The target was a pyridoxamine 5'-phosphate oxidase N-terminal domain-containing protein.

Target sequence: MTLSPALSALADESFVSLTTFRRSGVGVSTPVWISRDGTELIVTTPRKSGKVKRLRNDPRVTLVPCDRRGRVKEGAAVVEGSARIVSDEETVERLGKVFARKYRLEYRVFLFIEGIVTRGDRTRVMLRISDR

Starting minibinder sequence: NRRIARRLRRILRLARKYKPGYKIDPEEVEDLAEFLADPERVERVADMIAQSEIDPEVAEEFIEALLD

Co-folded model of the target and the binder:
């Protein structure tokens, strides 16, 4: 199976605005690094993030290309998807290598800085995003 | 170049400030130096730090070191 045309267009972006939803239906949008693994897009996020909490309740997401600061261009197409949380160590490590291949030095430097400044457990999980 | 070396020293000083006793290996230093030579890469990481859940005051110190 291949990544859908709409999701495939996002795979070449560095940042997308990812919207996850509260139980009330209110969307919360945050810029995220995006990458591809096979038929799905992947996003890395801390295990304790609001995104993970919201996705446990409602797996629906929307994605739209954005700039480095999360700003969305007028008229940008909104892509609908479904996100699954992946937290097993082996899969998270493998998908981290996918991110490292796409972003190379940037990803390593970011994780270096994050690892220095974060006290305690910095467990990250992956979100696998497919068609809704 | 001396600008890259200065930025590198600032980042290493911040690393020691926030994680005392951390021993950075020579390959990490070389990677960081190579990274600092590319302004577009530096800007991308600075933006990621600004969008991250890192403490804003700490994030600003690293962003200043990266962009200065």
């Amino acid at each position: 199976m291949t990544l859908s045309p709409a999701l495939s267009a996002l795979a070449d972006e560095s940042f997308v605005s990812l919207t996850t939803f509260r139980r009330s239906g209110v969307g919360v949008s945050t810029p995220v690094w995006i990458s591809r693994d096979g038929t799905e897009l992947i996003v890395t996020t801390p295990r304790k993030s609001g995104k993970v909490k919201r996705l446990r309740n409602d797996p629906r997401v929307t994605l739209v290309p954005c700039d480095r600061r999360g700003r969305v261009k007028e008229g940008a197409a909104v892509v609908e998807g479904s996100a699954r949380i992946v937290s097993d160590e082996e899969t998270v490590e493998r998908l981290g290598k996918v991110f490292a291949r796409k972003y190379r030095l940037e990803y390593r430097v970011f994780l270096f800085i994050e690892g220095i400044v974060t006290r305690g457990d910095r467990t990250r999980v992956m979100l696998r995003i497919s068609d809704r | 170049n001396r600008r890259i070396a200065r930025r590198l020293r600032r980042i290493l000083r911040l690393a020691r400030k926030y994680k005392p006793g951390y021993k950075i290996d020579p390959e990490e230093v070389e990677d960081l130096a190579e990274f600092l030579a590319d302004p577009e890469r530096v800007e991308r990481v600075a933006d990621m730090i600004a969008q991250s859940e890192i403490d804003p005051e700490v994030a600003e110190e690293f962003i200043e070191a990266l962009l200065d």

All structures and changes in binding described here were predicted by a computational model, and none was measured.

The first candidate put tyrosine in place of binder Lys19, a loop residue resting on target Ile116. Computed binding went up, and this became the baseline. The tyrosine kept that contact and also reached target Arg119, while the backbone of binder Tyr18 gained a hydrogen bond to the same arginine. The broad ring probably covered this patch better than a flexible lysine.

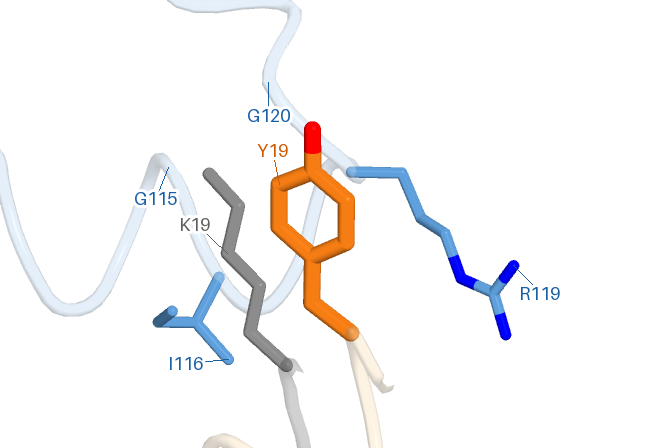
Tyrosine (orange) in place of binder Lys19 (gray), with target residues including Ile116 and Arg119 in blue. The close-ups each come from a single predicted structure, whose polar contacts are dashed; the text follows the consensus of the predictions, so the two can differ.

Next came tyrosine in place of Leu14, which grazed target Ile116 from the binder's first helix. The candidate underperformed in silico and was dropped. Tyrosine made the same marginal contact, leaving the decline unexplained.

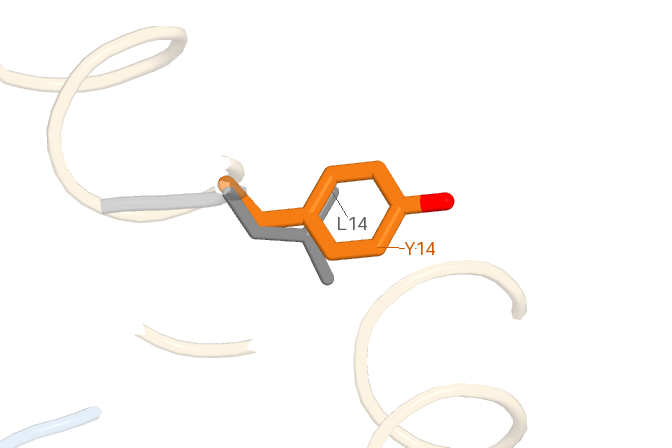
Tyrosine in place of binder Leu14, with no target residue near enough to be drawn.

The third candidate combined tryptophan in place of Pro20, a binder loop residue brushing target Arg119, with leucine in place of Met48, which lay against target Phe15, Trp33 and Phe110 from the third helix. The pair was predicted to destabilize the complex and was discarded. The binder could not be placed reliably, so neither mutation could be singled out.

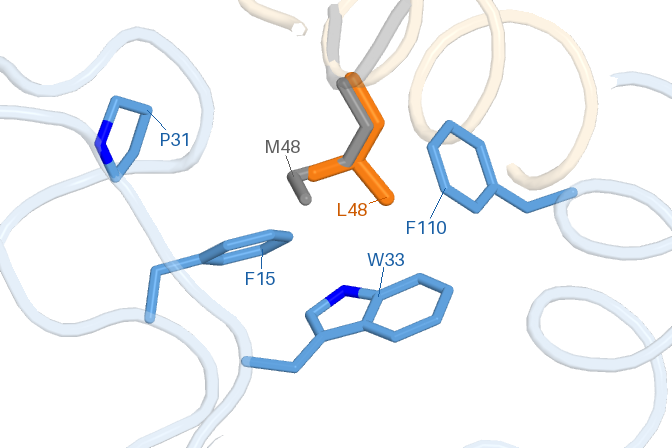
Leucine in place of binder Met48, with target Phe15, Trp33 and Phe110.

Aspartate was then tried in place of binder Tyr19, whose ring met target Ile116 and Arg119. Computed binding went down, so tyrosine stayed. Aspartate still touched Ile116 and formed a salt bridge with target Arg122, but it lost Arg119, and binder Glu53 lost a hydrogen bond to the backbone of target Gly50. The new charge pair apparently could not compensate.

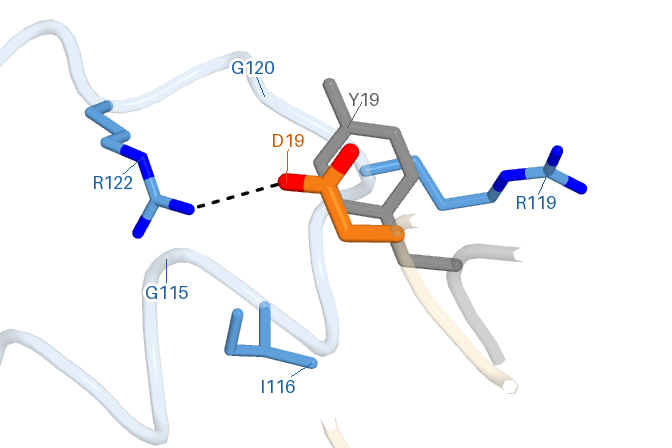
Aspartate in place of binder Tyr19, with target Ile116, Arg119 and Arg122.

Another candidate carried tyrosine in place of Asp31 in the binder's second helix and histidine in place of Arg41 in its third. Both original residues touched target Leu105; the aspartate also formed a salt bridge with target Arg108, and the arginine contacted target Glu106. Computed binding was about unchanged, and the baseline stood. Tyrosine lay against the target's Leu105, Arg108 and Val109, while histidine hydrogen-bonded to Glu106, gains that may have offset the lost salt bridge.

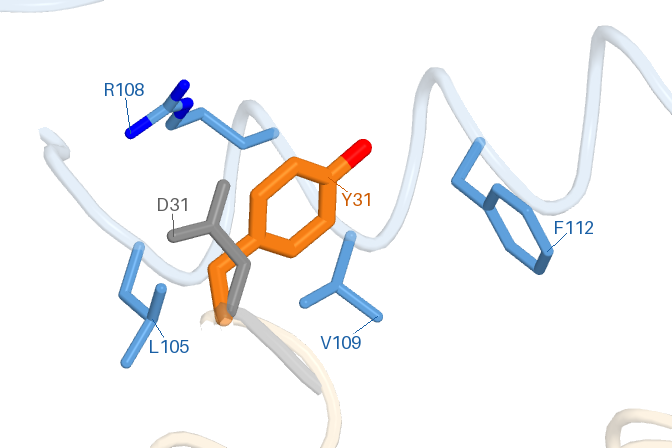
Tyrosine in place of binder Asp31, with target Leu105, Arg108 and Val109.

The sixth candidate had glutamate in place of binder Tyr18, whose backbone bonded to target Arg119 from the first helix, and asparagine in place of Tyr19, which covered target Ile116 and Arg119. It was expected to be a weaker binder and was set aside. Glutamate formed a salt bridge with Arg119 and asparagine bonded to the Ile116 backbone, but binder Leu32 lost target Val109 and Phe112. The added polar contacts seemed worth less than the lost packing.

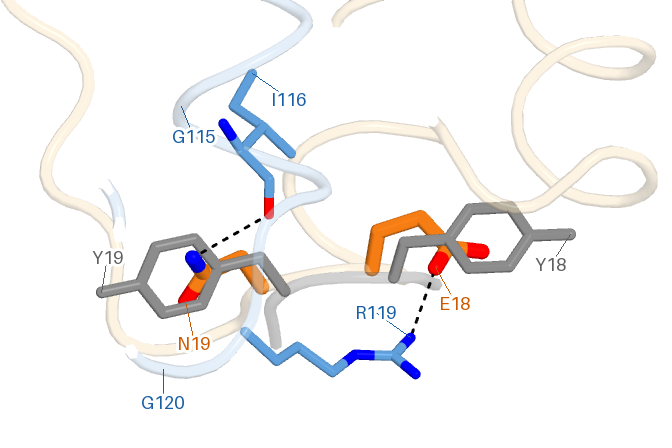
Glutamate and asparagine in place of binder Tyr18 and Tyr19, with target Ile116 and Arg119.

Valine followed in place of Phe35, which met target Leu105 and Val109 from the binder's second helix. It performed comparably in silico and was not adopted. Valine kept both partners while neighbouring contacts shifted, suggesting that this hydrophobic patch did not require an aromatic ring.

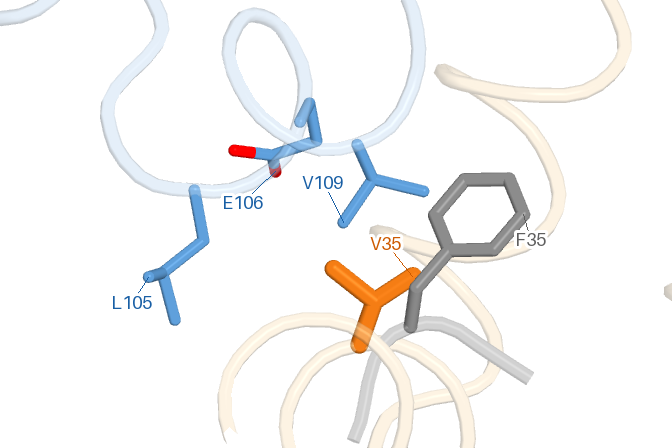
Valine in place of binder Phe35, with target Leu105, Glu106 and Val109.

The next mutation was isoleucine in place of binder Asp31, the neighbour of target Leu105 and charge partner of target Arg108. Computed binding held roughly level, and aspartate was retained. Isoleucine nestled against both residues, so nonpolar contact could apparently stand in for the salt bridge.

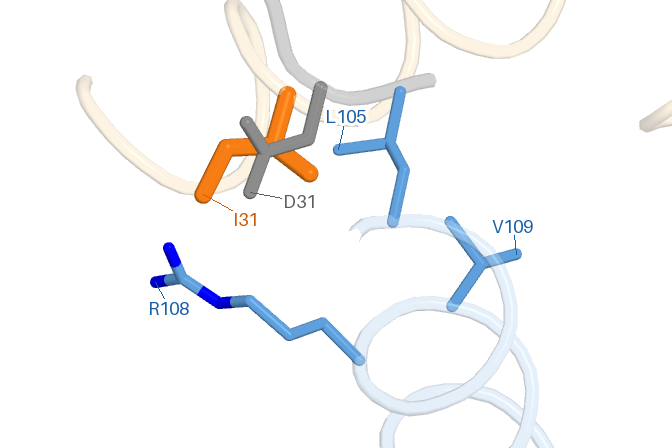
Isoleucine in place of binder Asp31, with target Leu105 and Arg108.

The ninth candidate introduced tyrosine in place of binder Pro20, which only skimmed target Arg119. The mutation was expected to hurt and was rejected. Tyrosine found no consistent partner on the target. Proline's rigidity may have supported the loop, which would also fit the earlier candidate with tryptophan here.

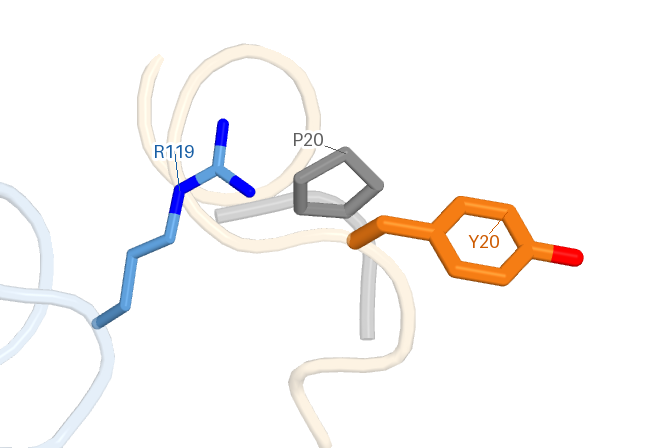
Tyrosine in place of binder Pro20, with target Arg119.

The binder's third helix then received glutamine in place of Arg41, which touched target Leu105 and Glu106, and histidine in place of Met48, which touched target Phe15, Trp33 and Phe110. Together they were predicted to stabilize the complex, and both entered the baseline. Glutamine kept Glu106 and histidine kept Trp33 and Phe110, while binder Tyr22 lost target Phe112. A compact ring might suit those aromatic neighbours, but the contacts did not explain the gain or show which mutation produced it.

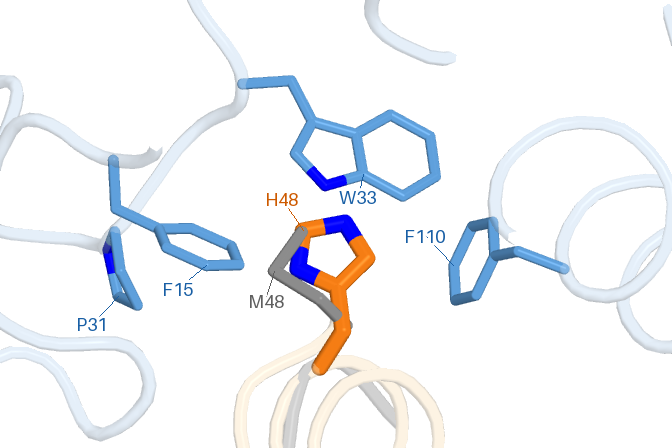
Histidine in place of binder Met48, with target Phe15, Trp33 and Phe110.

Leucine in place of binder Phe35, beside target Leu105 and Val109, was paired with tyrosine in place of Gln51, a third-helix residue that contacted target Pro31 and Arg69 and bonded to the latter's backbone. This candidate outperformed the baseline in silico and replaced it. Leucine added target Glu106 to the existing partners, and tyrosine lay against Pro31 and Arg69, although binder Leu32 lost Val109. Either leucine's fit or the ring's flat face against proline and arginine could have been responsible.

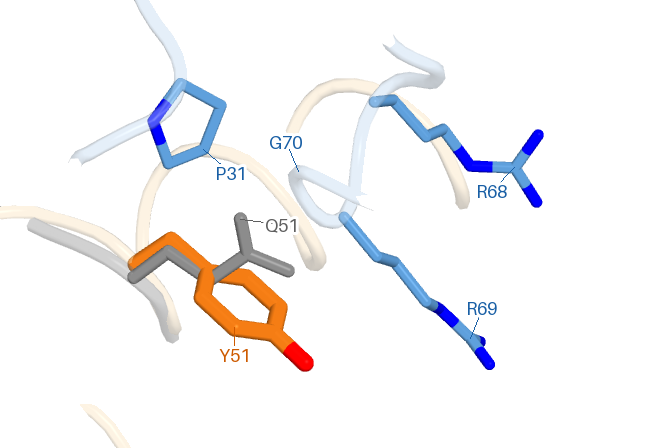
Tyrosine in place of binder Gln51, with target Pro31, Arg68 and Arg69.

The twelfth candidate put glutamine in place of binder Tyr18, which engaged target Arg119 through its backbone. It was expected to be a stronger binder and was carried forward. Glutamine preserved that bond, settled against the target's Ile116, Val117 and Arg119, and hydrogen-bonded to the Val117 backbone. Its amide plausibly satisfied an exposed carbonyl near the end of the target helix. Elsewhere, binder Gln41 gained a hydrogen bond to target Glu106, as did binder Tyr51 to the backbone of target Arg69.

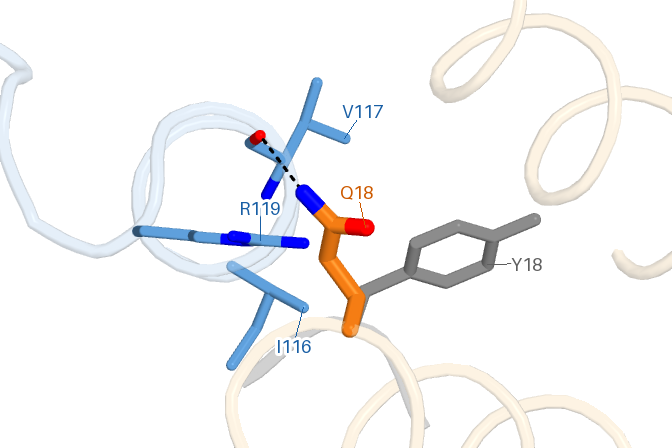
Glutamine in place of binder Tyr18, with target Ile116, Val117 and Arg119.

Phenylalanine was then put in place of both binder Gln41, bonded to target Glu106, and binder His48, seated against target Trp33 and Phe110. Computed binding went down sharply, and neither mutation was kept. No dependable arrangement of the complex emerged, so lost polarity and crowding remained only possible explanations.

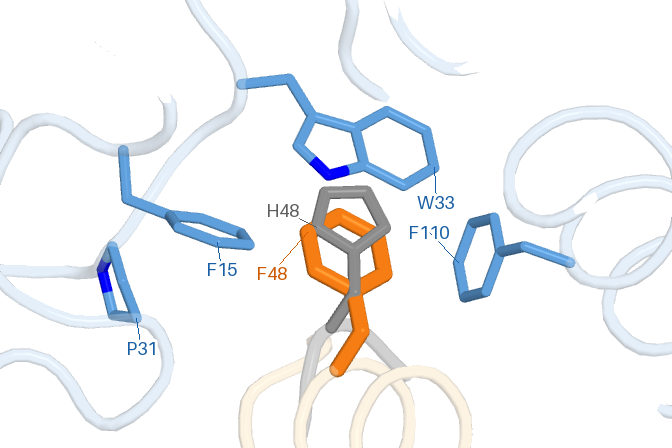
Phenylalanine in place of binder His48, with target Phe15, Trp33 and Phe110.

Another pairing had threonine in place of binder Asp31, which engaged target Leu105 and Arg108, and valine in place of binder Tyr51, which engaged target Pro31 and Arg69. It was predicted to destabilize the complex greatly and was discarded. Threonine touched only Arg108, without a salt bridge, and valine kept both neighbours but lost the bond to the Arg69 backbone. Binder Gln18 and Gln41 also lost their hydrogen bonds to target Val117 and Glu106. Since position 31 had tolerated other residues, valine was the likelier cause, though this was not isolated.

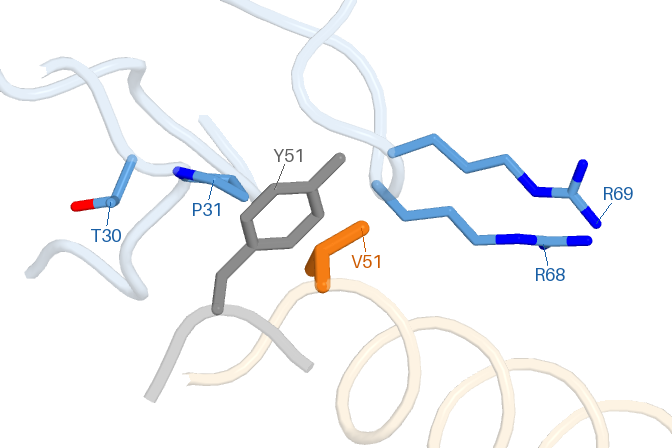
Valine in place of binder Tyr51, with target Pro31, Arg68 and Arg69.

Histidine was tested in place of Asp47, which formed salt bridges from the binder's third helix to target Arg68 and Arg69. The candidate underperformed in silico, so aspartate remained. Histidine touched only Arg69, and both bridges disappeared, suggesting that these adjacent arginines favored a negative charge.

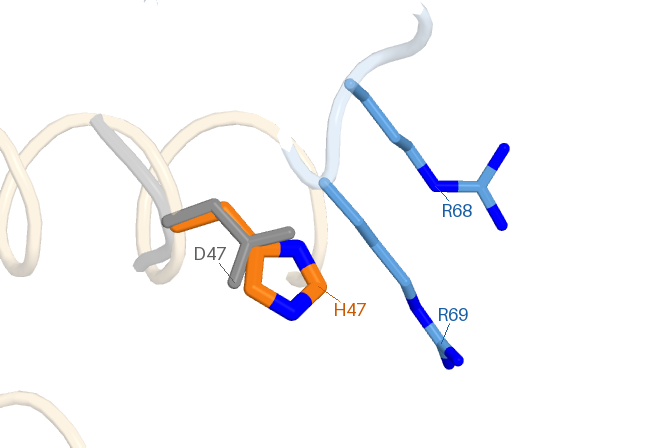
Histidine in place of binder Asp47, with target Arg68 and Arg69.

Valine was then put in place of binder Leu35, which spanned target Leu105, Glu106 and Val109. This was expected to hurt, and the baseline was unchanged. Valine fell short of Glu106, and binder Gln41 lost its hydrogen bond to that residue. Leucine's reach probably mattered, consistent with valine having earlier matched a phenylalanine that also missed Glu106.

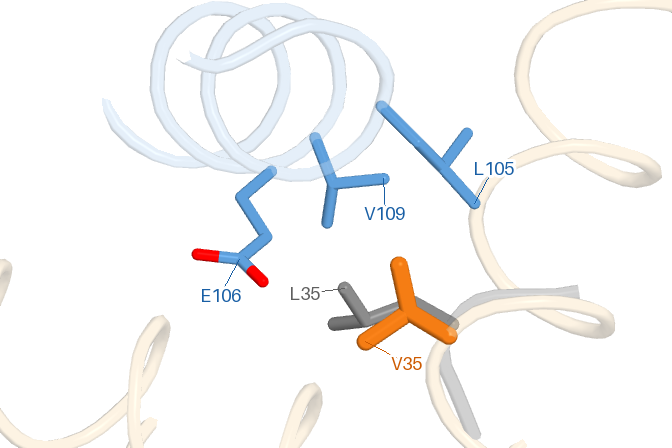
Valine in place of binder Leu35, with target Leu105, Glu106 and Val109.

A further candidate had alanine in place of binder His48, the neighbour of target Trp33 and Phe110. Computed binding went down, and histidine was kept. Alanine still touched both rings, but the hydrogen bonds from binder Gln41 to target Glu106 and from binder Glu53 to target Gly50 were lost, despite some new contacts elsewhere. A methyl group probably filled the site too sparsely.

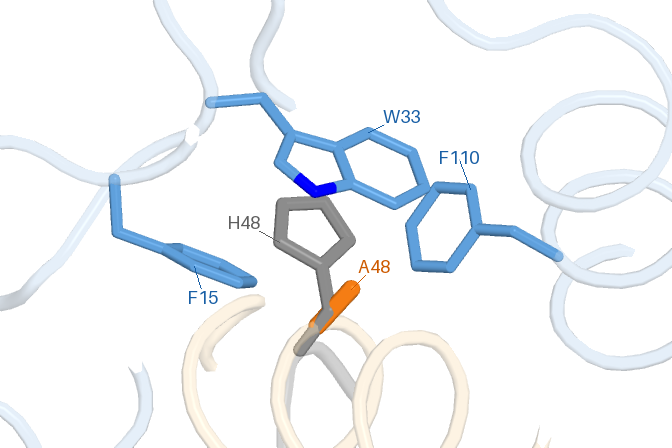
Alanine in place of binder His48, with target Phe15, Trp33 and Phe110.

The best design overall was the twelfth candidate, which had acquired Gln18, Tyr19, Leu35, Gln41, His48 and Tyr51. Its interface was predicted with confidence, and it was expected to be a far stronger binder than the starting design.

Final sequence: NRRIARRLRRILRLARKQYPGYKIDPEEVEDLAELLADPEQVERVADHIAYSEIDPEVAEEFIEALLD

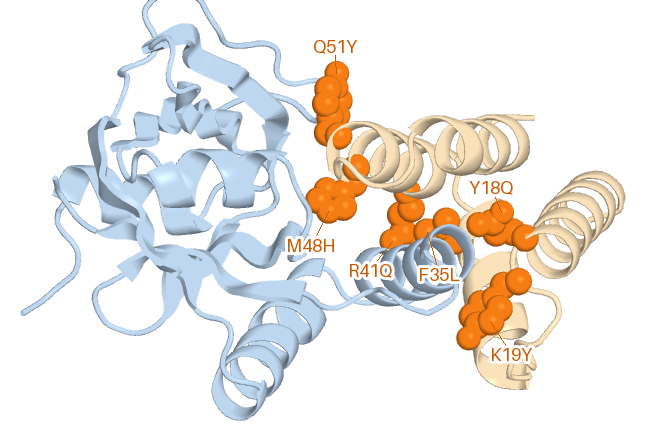
The final complex, with the target in pale blue, the binder in pale orange and the mutated side chains as orange spheres.

Taken together, the predictions favored a binder that covered the target helix from Leu105 to Val117 with nonpolar side chains, including binder Leu35, Ile49 and Phe62. Near the end of that helix, they favored a hydrogen-bonding glutamine at binder position 18 and a tyrosine at 19. Facing the target's Arg68 and Arg69, they preferred an acidic residue at binder position 47, and against its Trp33 and Phe110, histidine over alanine at 48. Binder Gln41 and Tyr51 also belonged to the favored interface, although each arrived with another mutation, whereas position 31 accepted varied side chains. The predictions argued against tyrosine at binder position 14, aromatics in place of Pro20, small polar residues at 19 and shortened side chains at 35 or 48. The largest predicted losses came from phenylalanine at both 41 and 48, and from threonine at 31 together with valine at 51.